Client: The target is a DinB family protein from Mucilaginibacter: MTTIAQKLQDSLQQILSNDPWYGPATYDIIENITFEAAYEVPQGSVHSIAGILLHMLGWTQEVTDRMQGQTAGEPAGGDWPDPGHPDDDKWKQLIADFKLANVTLAGVIQKFPGSKWDEPINDHRDPELGGKGVSYQALIEGLIQHHVYHSGQIALLNRIVG

The starting nanobody, numbered sequentially along its chain, is: QVQLVESGGGSVQAGGSLRLSCAASGNTFIINVMGWFRQGPGKEREGVASIRTDTGSTYYTDSVKGRFTISQDNAKNTIYLQMNSLKPEDTAMYFCAGATFLYFNTVKVKNFRYWGRGTQVTVSS

Structure prediction before any mutation:
Amino acid sequence: MTTIAQKLQDSLQQILSNDPWYGPATYDIIENITFEAAYEVPQGSVHSIAGILLHMLGWTQEVTDRMQGQTAGEPAGGDWPDPGHPDDDKWKQLIADFKLANVTLAGVIQKFPGSKWDEPINDHRDPELGGKGVSYQALIEGLIQHHVYHSGQIALLNRIVG
Amino acid sequence: QVQLVESGGGSVQAGGSLRLSCAASGNTFIINVMGWFRQGPGKEREGVASIRTDTGSTYYTDSVKGRFTISQDNAKNTIYLQMNSLKPEDTAMYFCAGATFLYFNTVKVKNFRYWGRGTQVTVSS
């Protein structure tokens, strides 16, 4: 019998590395991008590819902390960290860090108590809703959607700058 | 859950040495950076040293470079702070901290979400 944890892990792995039906997986997209392209900000864009991947990394880490019961908020490094100057080693390290963050999150999903998936996260930012967050399951589903959304932006930007 | 427990604090004469330990337990696999922070009397908590648990890469604040060494024993889920050539201004409550954060190699308080209760270090003249 497939658990909620297994379904969420499978979905996360599918969009990151396992041939999703809608197009290329996130890791296939980012591993084919040069560091020069990754730090370009073309006309009409606010963010570079590196900026978008940093944003995805920060939210992956924030979600990991929320799964531990931490109070929901913006990522510790900010919503949109500055990618800084172009650098090939930096770009490769960012890809590696993003992969590590998602391996870590997959482990957190695997270990998460099955009885808690319907419970709200620790989010007190909307008192009209009784200070409740979305469920833990909805949090993970939302992060998966967030990865796909930004992967599409990265793929399009790479065609423009690459 | 992640829990961090410091040990090894105490009193020492200026010029002396102490070794702090921090044992991590629980979901330790989520911790990508561990570090030491300190808070002196009437002062704000400040970073001392940090280490990336996967690479062993270290960072030190300028005031402790050459005197303090952070290290890890991953088999024991433990980090250490070897403090040599201690000065009275090193007197503080020392805290172990952990982070999922990977963006910078840093010792900024805001980047660390998991904290121990602290261990007192007192350096007398």
């Amino acid at each position: 019998m497939t658990t909620i944890a297994q379904k969420l892990q499978d979905s996360l792995q599918q969009i990151l590395s396992n041939d999703p039906w809608y197009g290329p997986a996130t890791y296939d997209i980012i591993e084919n991008i040069t560091f020069e392209a990754a730090y370009e900000v073309p006309q009409g864009s606010v963010h570079s590819i590196a900026g978008i991947l940093l944003h995805m990394l920060g939210w992956t880490q924030e979600v990991t902390d929320r799964m531990q019961g931490q109070t929901a908020g913006e990522p510790a490094g900010g919503d949109w960290p500055d990618p800084g100057h172009p650098d090939d080693d930096k770009w490769k390290q960012l890809i590696a860090d993003f992969k590590l963050a998602n391996v870590t999150l997959a482990g957190v999903i695997q270990k998460f108590p099955g009885s808690k998936w319907d419970e709200p996260i620790n989010d007190h930012r909307d008192p009209e809703l009784g200070g409740k967050g979305v469920s833990y399951q909805a949090l993970i589903e939302g992060l998966i959607q967030h990865h796909v959304y930004h992967s599409g932006q990265i793929a399009l930007l790479n065609r423009i700058v690459g | 859950q992640v829990q961090l427990v410091e040990s090894g604090g105490g009193s020492v004469q200026a010029g002396g040495s102490l070794r702090l330990s921090c044992a991590a337990s629980g979901n330790t696999f989520i911790i990508n950076v561990m570090g030491w922070f300190r808070q002196g009397p009437g002062k704000e908590r400040e970073g001392v040293a940090s280490i990336r648990t996967d690479t062993g890469s270290t960072y030190y604040t300028d005031s402790v470079k050459g005197r303090f060494t952070i290290s890890q024993d991953n088999a024991k889920n433990t980090i250490y702070l070897q403090m040599n050539s201690l000065k009275p201004e090193d007197t503080a409550m020392y805290f172990c901290a952990g982070a999922t954060f990977l963006y910078f190699n840093t010792v900024k308080v805001k980047n660390f979400r998991y904290w121990g209760r602290g261990t007192q270090v007192t350096v007398s003249s």

Consultant: Every structure and binding outcome we discuss is computed, not measured.

Client: The first variant is I30K, in the binder's CDR1. I30 rests against target residues T64, Q68 and T104. What happens?

Consultant: Predicted affinity decreases sharply, and no reliable binding pose emerges. Lysine probably puts a charge where a compact nonpolar side chain fits. The starting design remains our template, the best design so far, on which each variant is built.

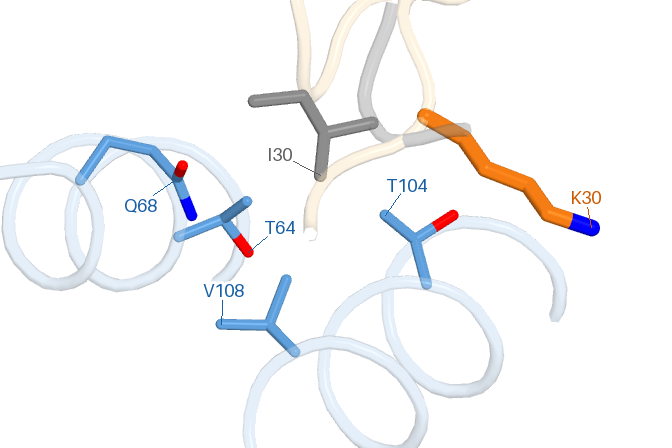
I30K laid onto the earlier pose, with the old side chain gray, the new one orange and target residues T64, Q68, T104 and V108 blue. The close-ups each come from a single predicted structure, whose polar contacts are dashed; the discussion ignores those that don't recur across predictions.

Client: In CDR2, R52 forms a salt bridge with the target's D97. What about R52F?

Consultant: It is predicted to be strongly deleterious, and the nanobody cannot be placed with confidence. Phenylalanine has no charge to pair with D97, so losing the bridge is the likely cause. R52 stays.

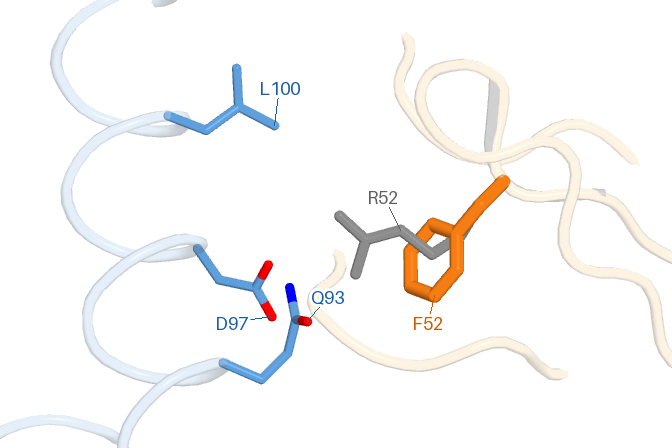
R52F laid onto the earlier pose, near target residues Q93, D97 and L100.

Client: R113, in CDR3, makes salt bridges to the target's E62 and D65. How does R113Q fare?

Consultant: Predicted affinity decreases greatly, leaving the pose uncertain. Glutamine can form hydrogen bonds, but these neighboring acids seem to need a positive partner. The template keeps R113.

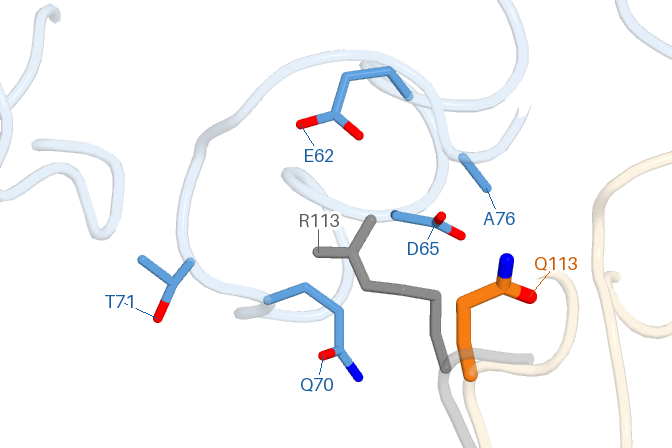
R113Q with target residues E62, D65, Q70, T71 and A76.

Client: And Y103R? That CDR3 tyrosine lies against the target's L54.

Consultant: This replacement is predicted to be highly deleterious and is dropped. There is no dependable pose to inspect, but a flexible, charged arginine is plausibly a poor substitute for an aromatic ring beside leucine.

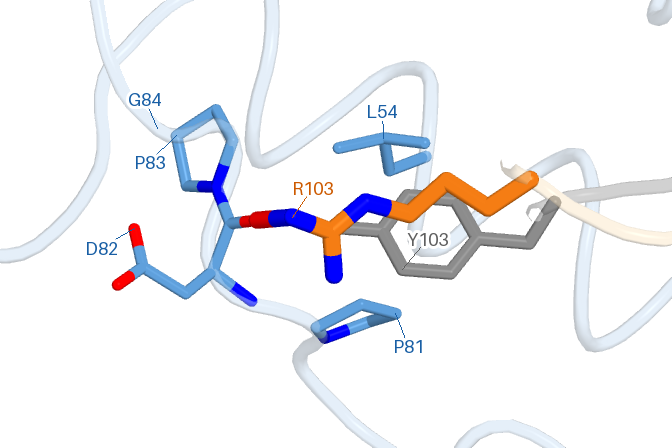
Y103R with target residues L54, P81 and P83.

Client: N111 in CDR3 only grazes the target's A76 and G77. What does N111L do?

Consultant: It is predicted to be neutral. Leucine settles against A76, but binder F101 loses its contact there, and binder Q1 loses a backbone hydrogen bond to target Q68. The gain and losses may cancel. The template is unchanged.

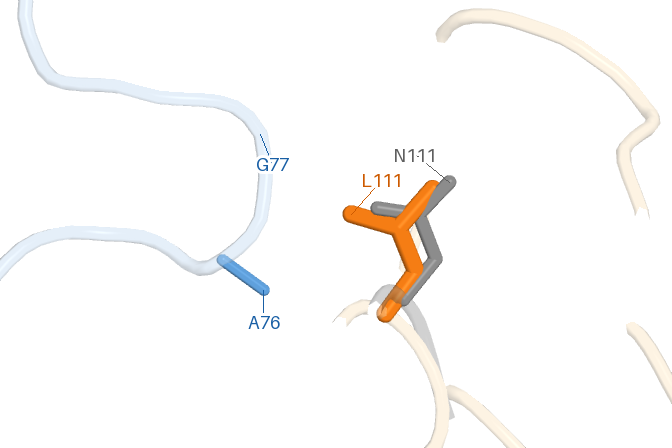
N111L with target residues A76 and G77.

Client: Returning to R113 and its bridges to target E62 and D65, what about R113K?

Consultant: Predicted affinity is about the same, so R113 stays. Lysine keeps the salt bridge to E62 and lies against D65. Taken with the glutamine variant, this suggests that positive charge matters more here than arginine's particular shape.

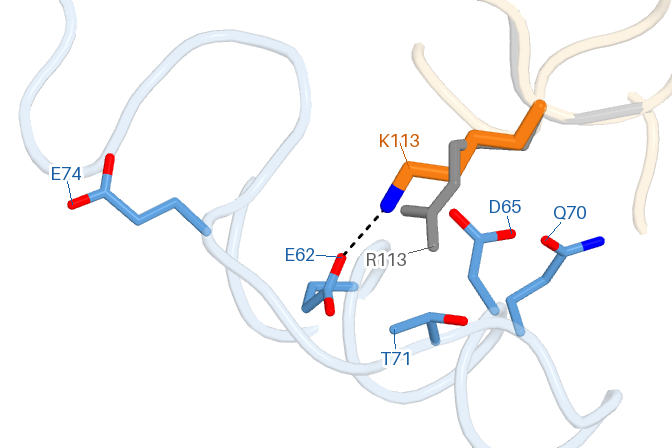
R113K with target residues E62, D65, Q70, T71 and E74.

Client: T100 in CDR3 touches and hydrogen-bonds to target D65, and has a backbone hydrogen bond to target Q61. What follows from T100D?

Consultant: A large decrease in predicted affinity, with no trustworthy pose. Aspartate would replace a hydrogen-bond donor with a negative charge beside D65, so repulsion is a reasonable explanation. The template retains T100.

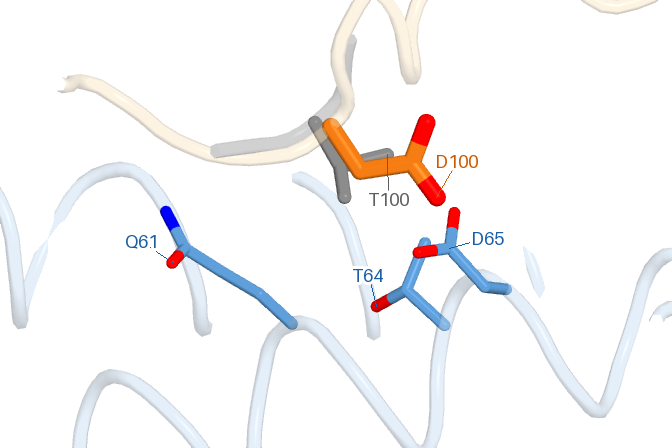
T100D laid onto the earlier pose, near target residues Q61, T64 and D65.

Client: N32 in CDR1 makes only faint contact with the target's Q61 and L100. How about N32H?

Consultant: Predicted affinity increases greatly. Histidine sits against target L100 and T104 and hydrogen-bonds to T104, although binder Q1 loses its backbone bond to target Q68. The ring probably fills space that asparagine leaves open while offering a polar partner to the threonine hydroxyl. This variant becomes the template.

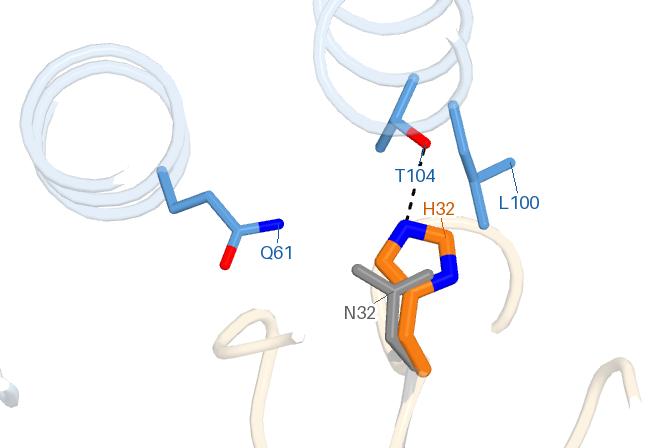
N32H with target residues Q61, L100 and T104.

Client: With H32 in place, I30 still contacts target T64, Q68 and T104. What does I30K do here?

Consultant: Again it is predicted to be strongly deleterious, and again the pose is unresolved. The histidine apparently cannot make up for a charge at this position, so I30 stays.

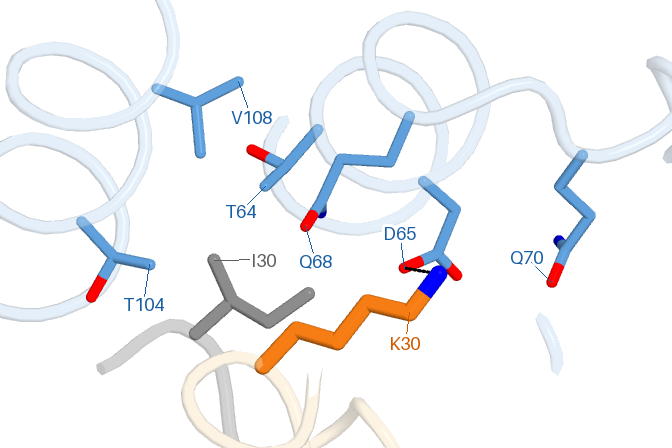
I30K with target residues T64, D65, Q68, Q70, T104 and V108.

Client: What about I30F, at that same contact with target T64, Q68 and T104?

Consultant: Predicted affinity decreases, though less than with lysine. Phenylalanine keeps only the Q68 contact, and binder N27 loses its hydrogen bond to Q68. Being nonpolar seems insufficient: isoleucine's smaller, branched shape probably fits better. We keep the template.

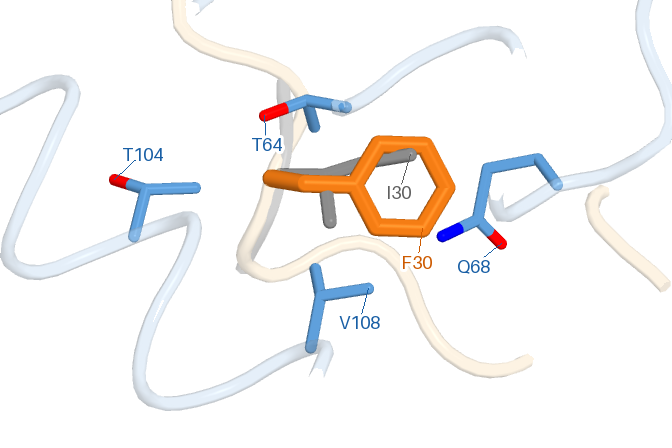
I30F with target residues T64, Q68, T104 and V108.

Client: Its CDR1 neighbor F29 lies across T104, G107, V108 and K111 on a target helix. How does F29S compare?

Consultant: It is predicted to be deleterious. Serine merely brushes T104, and is presumably too small to cover the surface that the ring occupies over G107. F29 is retained.

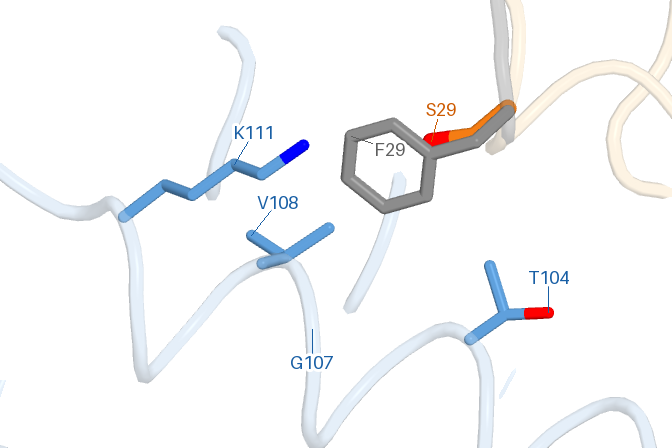
F29S with target residues T104, G107, V108 and K111.

Client: In the template, F101 of CDR3 touches target G77 and has a backbone hydrogen bond to target Q61. What about F101L?

Consultant: That is predicted to be beneficial. Leucine itself hardly meets Q61 or G77, so its own contacts don't explain the result. Binder Y103, however, trades target P81 for L94 and gains a backbone hydrogen bond to target D97. The smaller residue may let the loop settle differently. The template now carries N32H+F101L.

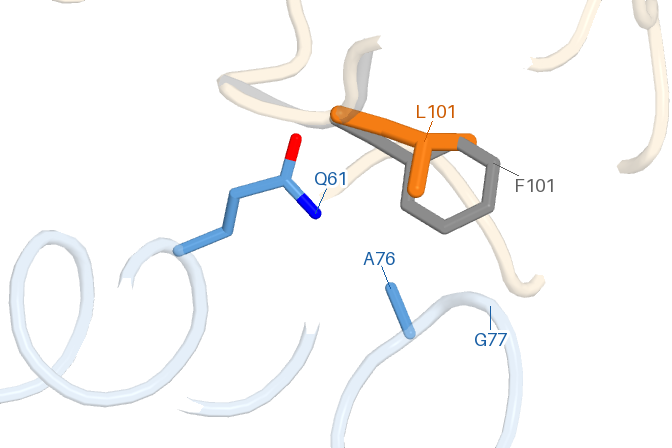
F101L with target residues Q61, A76 and G77.

Client: The binder's D54, in CDR2, just skims the target's L100. What happens with D54S?

Consultant: Predicted affinity decreases steeply, so D54 stays. Serine has no stable contact with the target. In CDR3, L101 now rests on target G77, while Y103 returns to target P81 and loses its L94 contact and its backbone bond to D97. D54 may support the loop arrangement indirectly, but its own slight contact doesn't account for so large an effect.

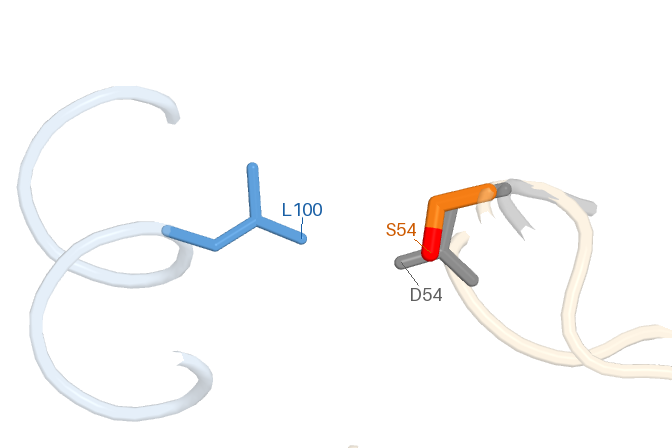
D54S with target residue L100.

Client: Y114 in CDR3 hydrogen-bonds to target D65 and lies against D65, Q68 and Q70. And Y114F?

Consultant: It is predicted to be deleterious. Phenylalanine makes no lasting target contact, suggesting that the hydroxyl anchors the ring. Binder R113 gains packing against D65 and Q70, but binder N27 loses its bond to Q68, and binder I30 and T100 lose packing against target T64 and D65, respectively. The template keeps Y114.

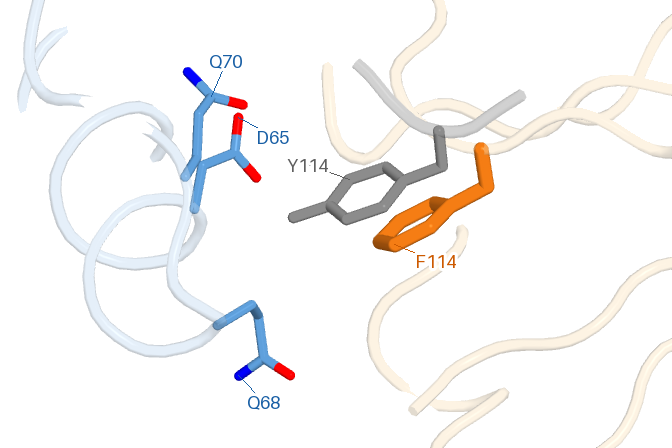
Y114F with target residues D65, Q68 and Q70.

Client: L102 in CDR3 sits against the target's D97, L100 and A101. What does L102N do?

Consultant: Predicted affinity decreases by a large margin. Asparagine still touches D97 and adds a hydrogen bond to target Q61, but gives up L100 and A101. Binder Y103 picks up target L57 while losing its backbone bond to D97. The new polar bond probably cannot repay the lost nonpolar packing, so L102 stays.

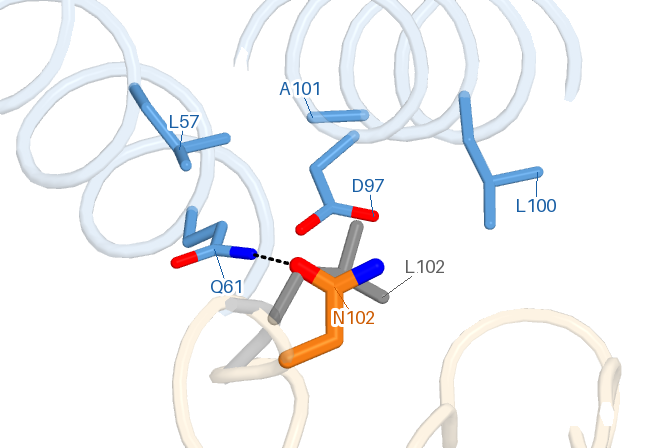
L102N with target residues L57, Q61, D97, L100 and A101.

Client: Which design comes out best overall?

Consultant: The one with N32H+F101L. Its modelled interface is confident, and its predicted affinity is far above that of the starting design. Its sequence is: QVQLVESGGGSVQAGGSLRLSCAASGNTFIIHVMGWFRQGPGKEREGVASIRTDTGSTYYTDSVKGRFTISQDNAKNTIYLQMNSLKPEDTAMYFCAGATLLYFNTVKVKNFRYWGRGTQVTVSS

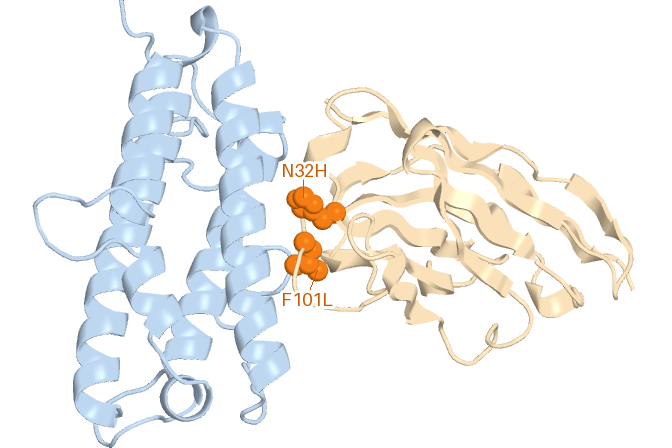
The whole final complex, with the target pale blue, the binder pale orange and the side chains from N32H+F101L as orange spheres.

Client: So what does this target want from a binder?

Consultant: The predictions favor well-fitted side chains against the target's helices. In CDR1, that means a broad ring at binder position 29, a compact, branched nonpolar residue at 30, and histidine at 32 to meet target L100 and T104. In CDR3, they favor leucine over phenylalanine at 101, leucine at 102, and tyrosine at 103 against target L54 and L94. Binder F104 also contacts target L54 and P81, though no variant tests it.

For the target's acids, the predictions favor positive charges and hydrogen-bond donors: binder R52 facing D97, arginine or lysine at 113 facing E62 and D65, and the hydroxyls of binder T100 and Y114 facing D65. They also favor keeping binder D54, despite its minimal contact.

They argue against adding charge at binder positions 30 or 103, placing an acid at 100, or removing the charge at 52 or 113. They likewise disfavor a bulky ring at 30, small polar residues at 29 or 102, and losing the hydroxyl at 114.